Side-chain replacements in a minibinder against a DUF1493 family protein

The target was a DUF1493 family protein from Pseudoalteromonas.

Target sequence: MSKDKYEKQVLDFVSLSCSIPVQKLTMSSTLQGKLGLDGDDADEFMNSFFEEFHIDRSSFNFEKYFSNESSINPFSLFWKSKKRSIEKIDLSMLANAVKTRRW

Starting binder sequence: MSLRRVRYRIISAYFDGDPARRSRRYRRAIRGLDALLAGAPNPRSRRTRKIAALRQRVVELRREVEA

A model of the two together, with the target as the first chain:
Amino acid sequence: MSKDKYEKQVLDFVSLSCSIPVQKLTMSSTLQGKLGLDGDDADEFMNSFFEEFHIDRSSFNFEKYFSNESSINPFSLFWKSKKRSIEKIDLSMLANAVKTRRW
Amino acid sequence: MSLRRVRYRIISAYFDGDPARRSRRYRRAIRGLDALLAGAPNPRSRRTRKIAALRQRVVELRREVEA
């Protein structure tokens, strides 16, 4: 029951970018989970998203959402002098950013 | 030409405001995807299935523009 033109634009963008049928996507699908975006792929996706929709990205903090814990140095996380937290990005957040032209 | 580059060309075409140019850009993208499929060493691979799925989506987008 999508009623939002911004939701349709996001579904099409994601489907084309990730080769996922739109029927398998919902507004609850996450970039980190369903789309499986990581590191460089996530950076490229977010850059393309902000550019295509002309979104103000000044508030976007990449490392808030895409930690490089897949860096193969798990030892560096042993001492918690710097804590990282990972928040999820779902498609509803993308649709809201498209609607408002800002992150 | 890589699959990633073809994807970005399709996305750029999707947002083109000129319907006739959108249709031509989709057609060109379909030809690019067909070339990638023809060069695939394993037609049942996961990558080949992704290319085929993307091709089908572009065919649908082109039909919508031309309707």
């Amino acid at each position: 029951m999508s009623k939002d033109k911004y939701e349709k634009q996001v579904l099409d963008f994601v489907s084309l970018s990730c080769s996922i049928p739109v029927q398998k996507l919902t507004m609850s699908s996450t970039l980190q989970g369903k789309l499986g975006l990581d590191g460089d792929d996530a950076d490229e996706f977010m850059n393309s998203f902000f550019e295509e929709f002309h979104i103000d990205r000044s508030s976007f903090n990449f490392e808030k959402y895409f930690s490089n814990e897949s860096s193969i140095n798990p030892f560096s996380l042993f001492w918690k002098s710097k804590k990282r937290s990972i928040e999820k990005i779902d498609l509803s957040m993308l649709a809201n950013a498209v609607k408002t032209r800002r992150w | 030409m890589s699959l990633r580059r073809v994807r970005y060309r399709i996305i750029s075409a999707y947002f083109d405001g000129d319907p006739a140019r959108r249709s031509r850009r989709y057609r060109r993208a379909i030809r690019g995807l067909d070339a990638l499929l023809a060069g695939a060493p394993n037609p049942r691979s996961r990558r080949t299935r992704k290319i085929a799925a993307l091709r089908q989506r572009v065919v649908e987008l082109r039909r919508e523009v031309e309707a």

Nothing was tested at the bench; all structures and binding effects are computed predictions.

The starting binder served as the first template. Its Arg7, in helix 1, lay against target Ser17 and hydrogen-bonded to Ser19 and the backbone of Leu16 and Ser17. Arg7Tyr left it a weaker predicted binder, with no reliable placement on the target. Tyrosine probably could not reproduce the hydrogen bonding of the guanidinium group.

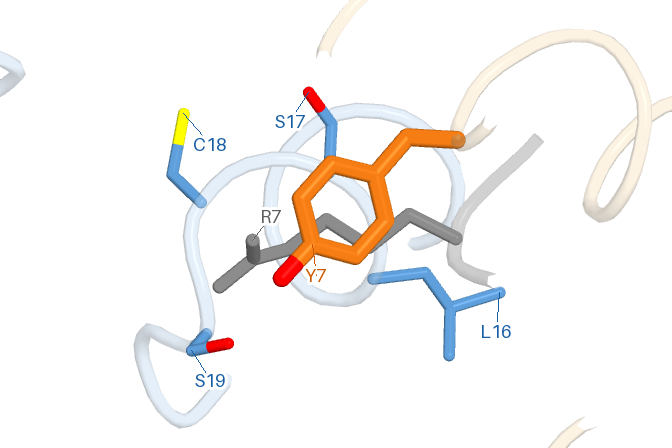
Arg7Tyr near target Leu16, Ser17 and Ser19, with the old side chain gray, the new one orange and target residues blue. Dashes in these pictures mark polar contacts in a single prediction; the description keeps to bonds found in a majority of the models.

The next design combined Arg7Ile, at the same hydrogen-bonding position, with Leu61Tyr, where the helix 3 leucine rested on target Leu16. When both entered the template, predicted binding declined. The pose was uncertain. Isoleucine's side chain cannot hydrogen-bond, although the bulky tyrosine may also have contributed.

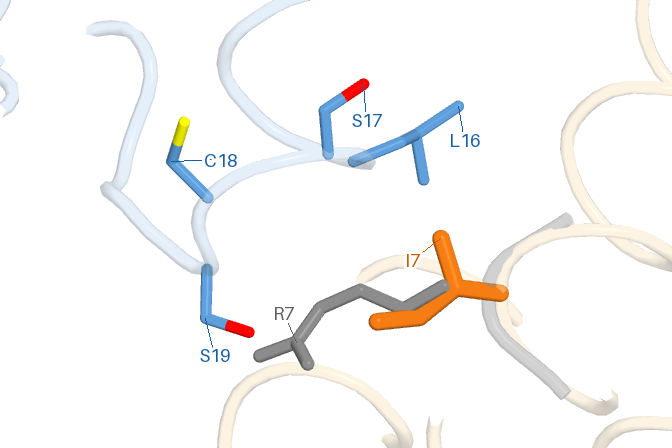
Arg7Ile, overlaid on the template pose, near target Leu16, Ser17 and Ser19.

Binder Ile11, in helix 1, contacted target Phe13, Leu16, Ser17 and Glu52. The Ile11Met variant was predicted to bind worse. It had no well-defined pose, suggesting that a flexible chain suited this patch less than a branched one.

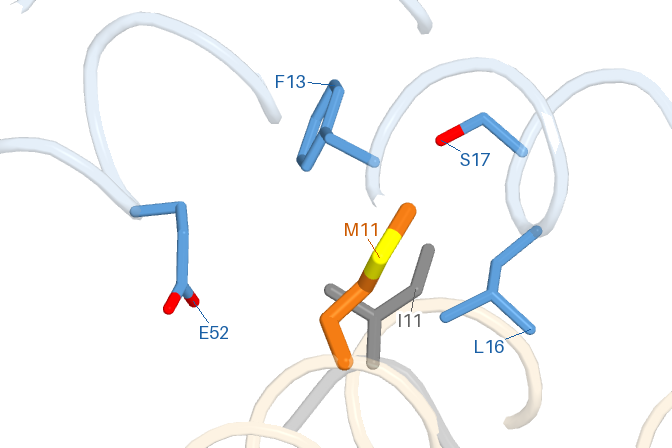
Ile11Met with target Phe13, Leu16, Ser17 and Glu52.

Consider Tyr14Asn, in helix 1, where the tyrosine lay against target Asp12 and Leu16 and hydrogen-bonded to Asp12. Relative to the template, predicted affinity was lowered, and the binder could not be placed with confidence. Asparagine was probably too short and polar to replace the ring.

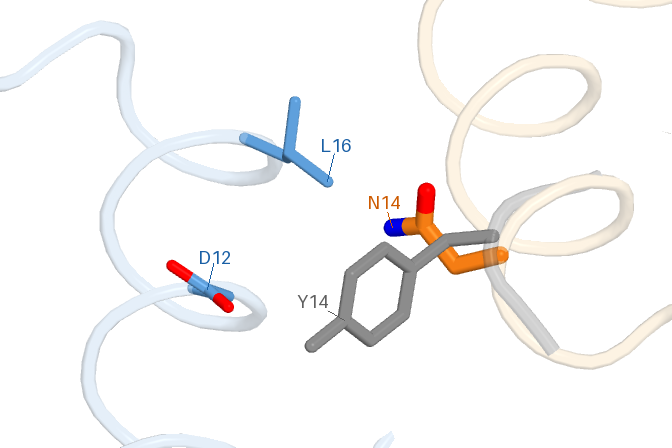
Tyr14Asn, overlaid on the template pose, near target Asp12 and Leu16.

Binder Val65, in helix 3, made no consistent contact with the target. Val65Ile produced a much stronger predicted binder and became the template. Ile65 also stayed clear of the target, but binder Arg57 now lay against target Ser15, Leu16 and Val22, while binder Arg4 stopped packing against Glu44. The effect was presumably indirect, perhaps through the seating of helix 3.

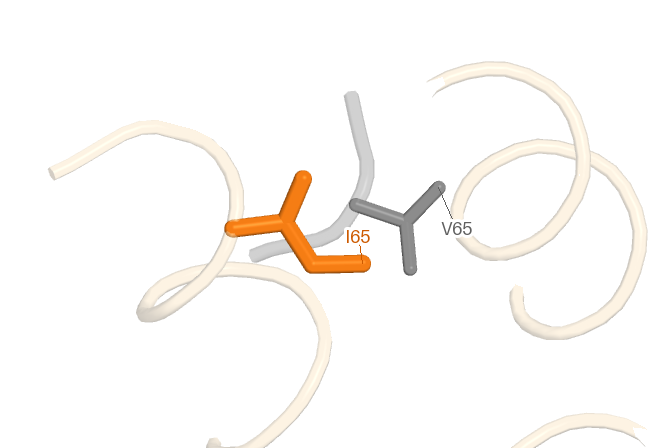
Val65Ile, with no target residue near enough to draw.

Besides that packing, binder Arg57 formed a salt bridge with target Asp12 and sat near the similarly charged Lys8. When Arg57Gln was introduced, predicted binding declined sharply. No dependable pose emerged. Glutamine gave up the salt bridge, probably without offering better nonpolar contact in return.

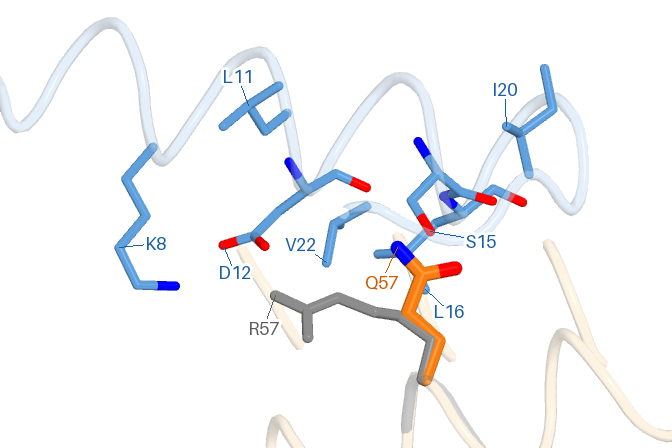
Arg57Gln, overlaid on the template pose, near target Lys8, Asp12, Ser15, Leu16 and Val22.

Binder Leu54, in helix 3, leaned on target Leu16. The Leu54Met variant was expected to bind far worse. Its placement was uncertain, hinting that leucine's shape mattered as well as its hydrophobicity.

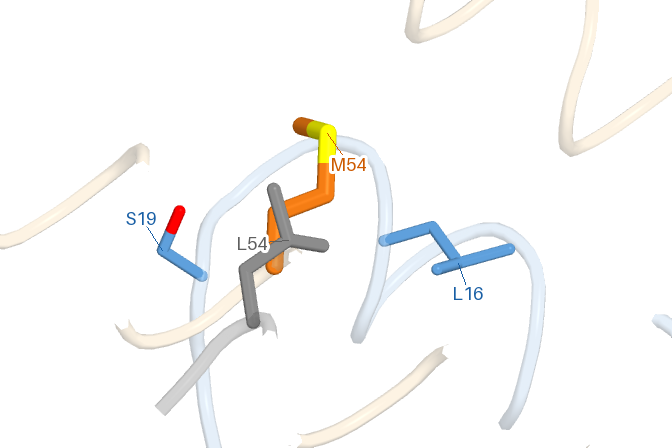
Leu54Met with target Leu16 and Ser19.

Glu64Gln altered a helix 3 residue that formed a salt bridge with target Lys8. Predicted affinity fell below that of the template. Gln64 had no lasting target contact, and the packing shifted: binder Arg4 and Tyr8 gained contact with target Glu44, while binder Ile11 left Glu52 and Arg57 left Ser15. Losing the charge pair may have loosened this end of the helix.

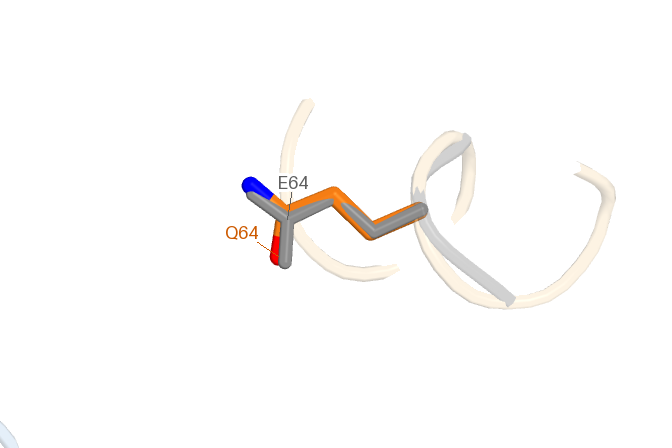
Glu64Gln, with the template binder overlaid on the new pose and no target residue close enough to show.

Arg57Val replaced the arginine that paired with target Asp12, lay near Lys8 and touched Ser15, Leu16 and Val22. It left the design a far stronger predicted binder and was carried forward. Val57 rested on target Ser15 and Leu16, and binder Leu61 gained contact with Asp12. The salt bridge was thus dispensable. Since glutamine had also removed the charge, valine's compact, nonpolar shape was the likelier source of the gain.

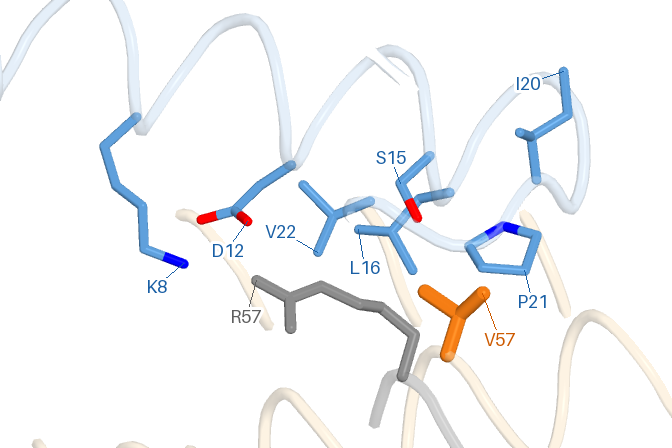
Arg57Val with target Asp12, Ser15, Leu16, Ile20 and Pro21.

In helix 1, binder Ile10 touched target Leu16, and binder Phe15 lay against Phe13, Glu52 and Phe53. When Ile10Tyr and Phe15Ile were introduced together, predicted binding dropped steeply, leaving no trustworthy pose. Either crowding at Leu16 or loss of the phenyl ring could have been responsible.

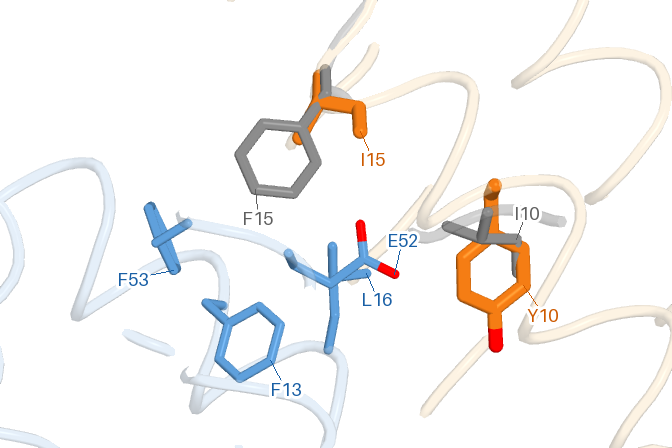
Phe15Ile and Ile10Tyr, overlaid on the template pose, near target Phe13, Leu16, Glu52 and Phe53.

Ile10Leu and Val57Met changed two residues bordering target Leu16, the valine also touching Ser15. This variant was predicted to bind much worse. Both new side chains kept those contacts, and Met57 reached target Asp12, which binder Leu61 no longer touched. Methionine may have been too long, but these modest shifts did not explain so large a loss or separate the two replacements.

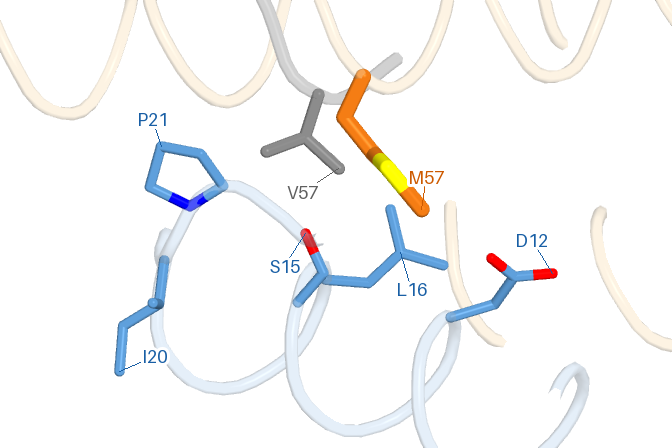
Val57Met with target Asp12, Ser15 and Leu16.

Consider Glu64Gln in the template carrying Val57, where the glutamate paired with target Lys8 but also lay near the negatively charged Asp12. Predicted affinity was greatly lowered, and the pose became uncertain. Any relief of repulsion apparently did not make up for the missing salt bridge.

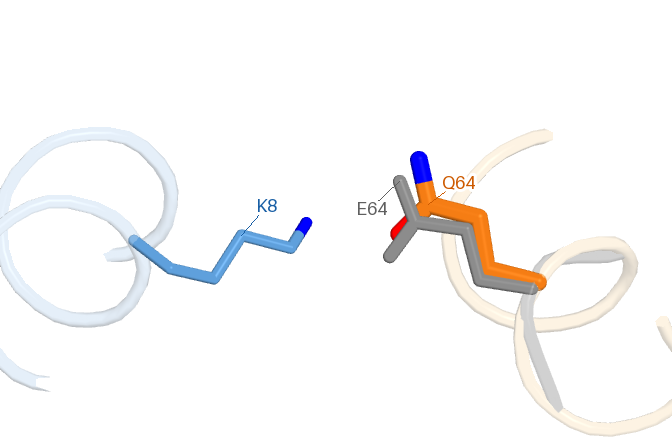
Glu64Gln, overlaid on the template pose, near target Lys8.

Leu61Val shortened a side chain resting on target Asp12 and Leu16, while Glu64Arg reversed the charge near Lys8 and Asp12. Together they gave a stronger predicted binder, which became the template. Val61 kept the leucine's contacts. Arg64 formed a salt bridge with target Asp12, touched Val22 and made a backbone hydrogen bond with Lys8, despite their like charges. Elsewhere, binder Ile11, Tyr14 and Val57 gained target Ser17, Gln9 and Ser19, respectively, while binder Leu54 left Leu16. Unlike glutamine, arginine supplied a new charge pair, which plausibly helped, although neither replacement was tested alone.

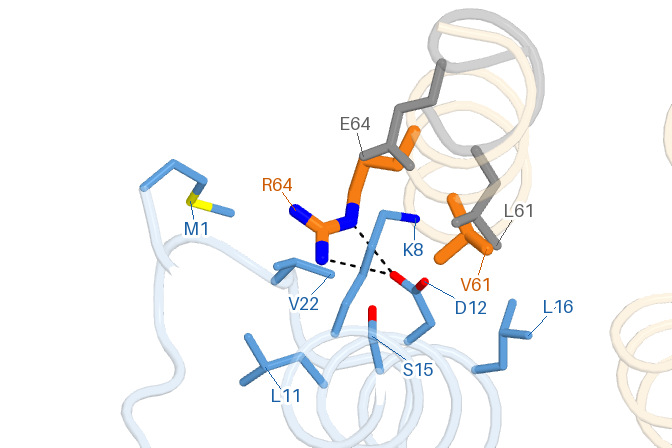
Glu64Arg and Leu61Val with target Lys8, Asp12, Leu16 and Val22.

The next design paired Phe15Ile, facing target Phe13, Glu52 and Phe53, with Val58Phe, where the helix 3 valine only grazed Leu16. Predicted binding declined markedly, and no clear pose was found. Removing one ring may have left a gap, and adding the other may have caused crowding.

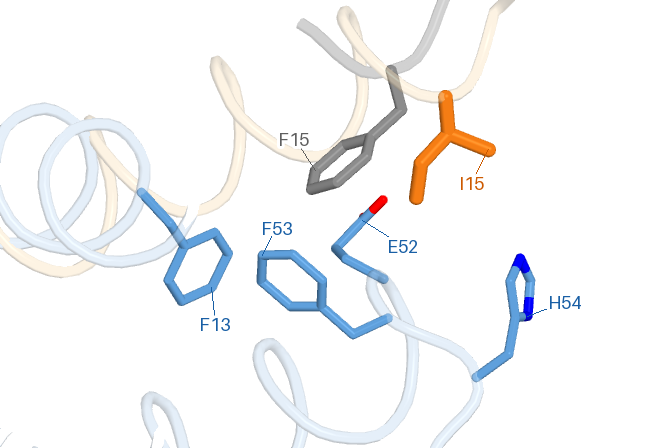
Phe15Ile, overlaid on the template pose, near target Phe13, Glu52 and Phe53.

Phe15Val changed only the binder residue lying against target Phe13, Glu52 and Phe53. This variant was expected to bind far worse. It lacked a reliable pose, probably because valine could not cover the target's aromatic patch. Loss of this ring may likewise have hurt the designs containing Phe15Ile.

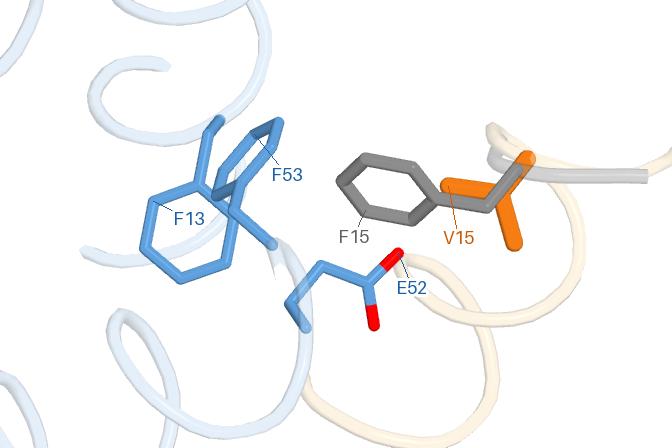
Phe15Val with target Phe13, Glu52 and Phe53.

Consider Tyr14Ile, where the tyrosine now contacted target Gln9, Asp12 and Leu16 and still hydrogen-bonded to Asp12. Predicted affinity was lowered. Ile14 kept the packing and added target Phe13 but lost the hydrogen bond. Binder Phe15 left Phe13, while binder Ile11 and Glu60 gained Leu16 and Val22, respectively. As with asparagine, the result suggested that this site favored a ring and a polar tip together.

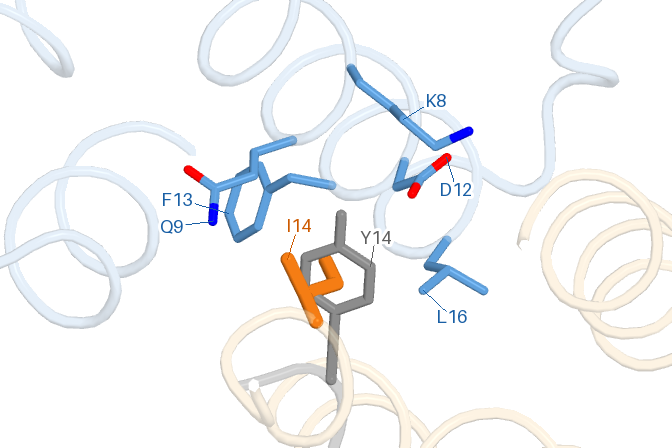
Tyr14Ile with target Gln9, Asp12, Phe13 and Leu16.

Tyr14Met and Phe15Ile removed both rings from the stretch facing target Gln9, Asp12, Phe13, Leu16, Glu52 and Phe53. They left the design a much weaker predicted binder. Met14 touched target Asp12, Phe13, Leu16 and Phe53 without hydrogen bonding, and Ile15 only brushed Glu52 and Phe53. Both losses probably contributed.

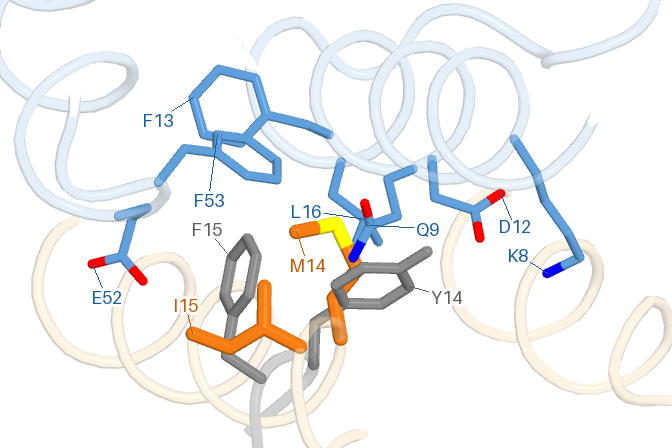
Tyr14Met and Phe15Ile with target Asp12, Phe13, Leu16, Glu52 and Phe53.

In helix 3, binder Ala53 scarcely reached target Ser19, and binder Val61 rested on Asp12 and Leu16. When Ala53Arg and Val61Leu were introduced, predicted binding fell sharply. The pose was uncertain. Leucine had been accommodated in earlier templates, so Arg53 may have been responsible, or Leu61 may have fitted poorly beside Arg64.

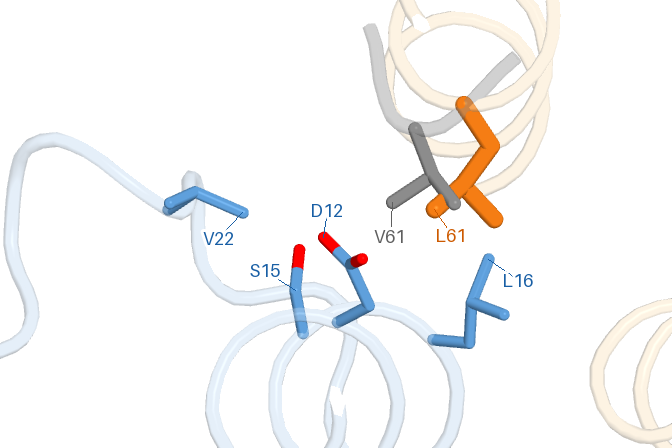
Val61Leu, overlaid on the template pose, near target Asp12, Ser15, Leu16 and Val22.

The best design carried Arg57Val, Leu61Val, Glu64Arg and Val65Ile. It had a confidently modelled interface and was predicted to bind far better than the starting binder.

Final binder sequence: MSLRRVRYRIISAYFDGDPARRSRRYRRAIRGLDALLAGAPNPRSRRTRKIAALRQVVVEVRRRIEA

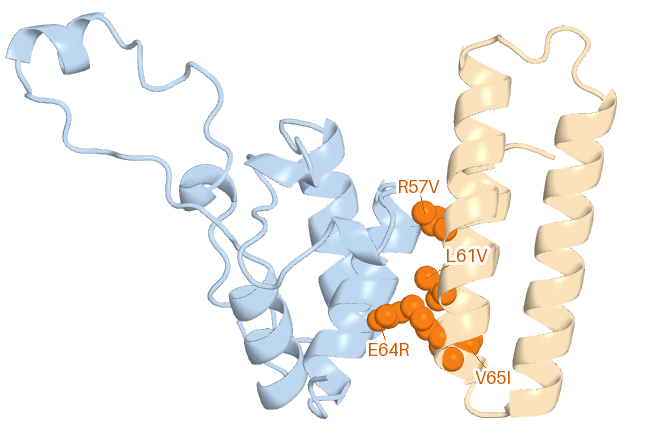
The final complex, with the target pale blue, the binder pale orange and side chains that differ from the start as orange spheres.

The predictions favored a binder that surrounded target Leu16 with nonpolar surface from two helices. In helix 1, they favored arginine at position 7 for hydrogen bonds around target Ser17, isoleucines at 10 and 11, tyrosine at 14 to cover Leu16 and bond to Asp12, and phenylalanine at 15 against Phe13 and Phe53. In helix 3, they favored leucine at 54, a compact valine at 57 against target Ser15, Leu16 and Ser19 through Pro21, and isoleucine at 65, outside the interface. Valine at 61 and arginine at 64, paired with target Asp12, were favored as a combination. At the rim, binder Arg4 paired with target Glu44 and binder Glu60 hydrogen-bonded to Gln23, though neither was varied. The predictions argued against removing the rings at 14 and 15, putting methionine at 11 or 54, placing a long side chain at 57, or neutralizing position 64 with glutamine.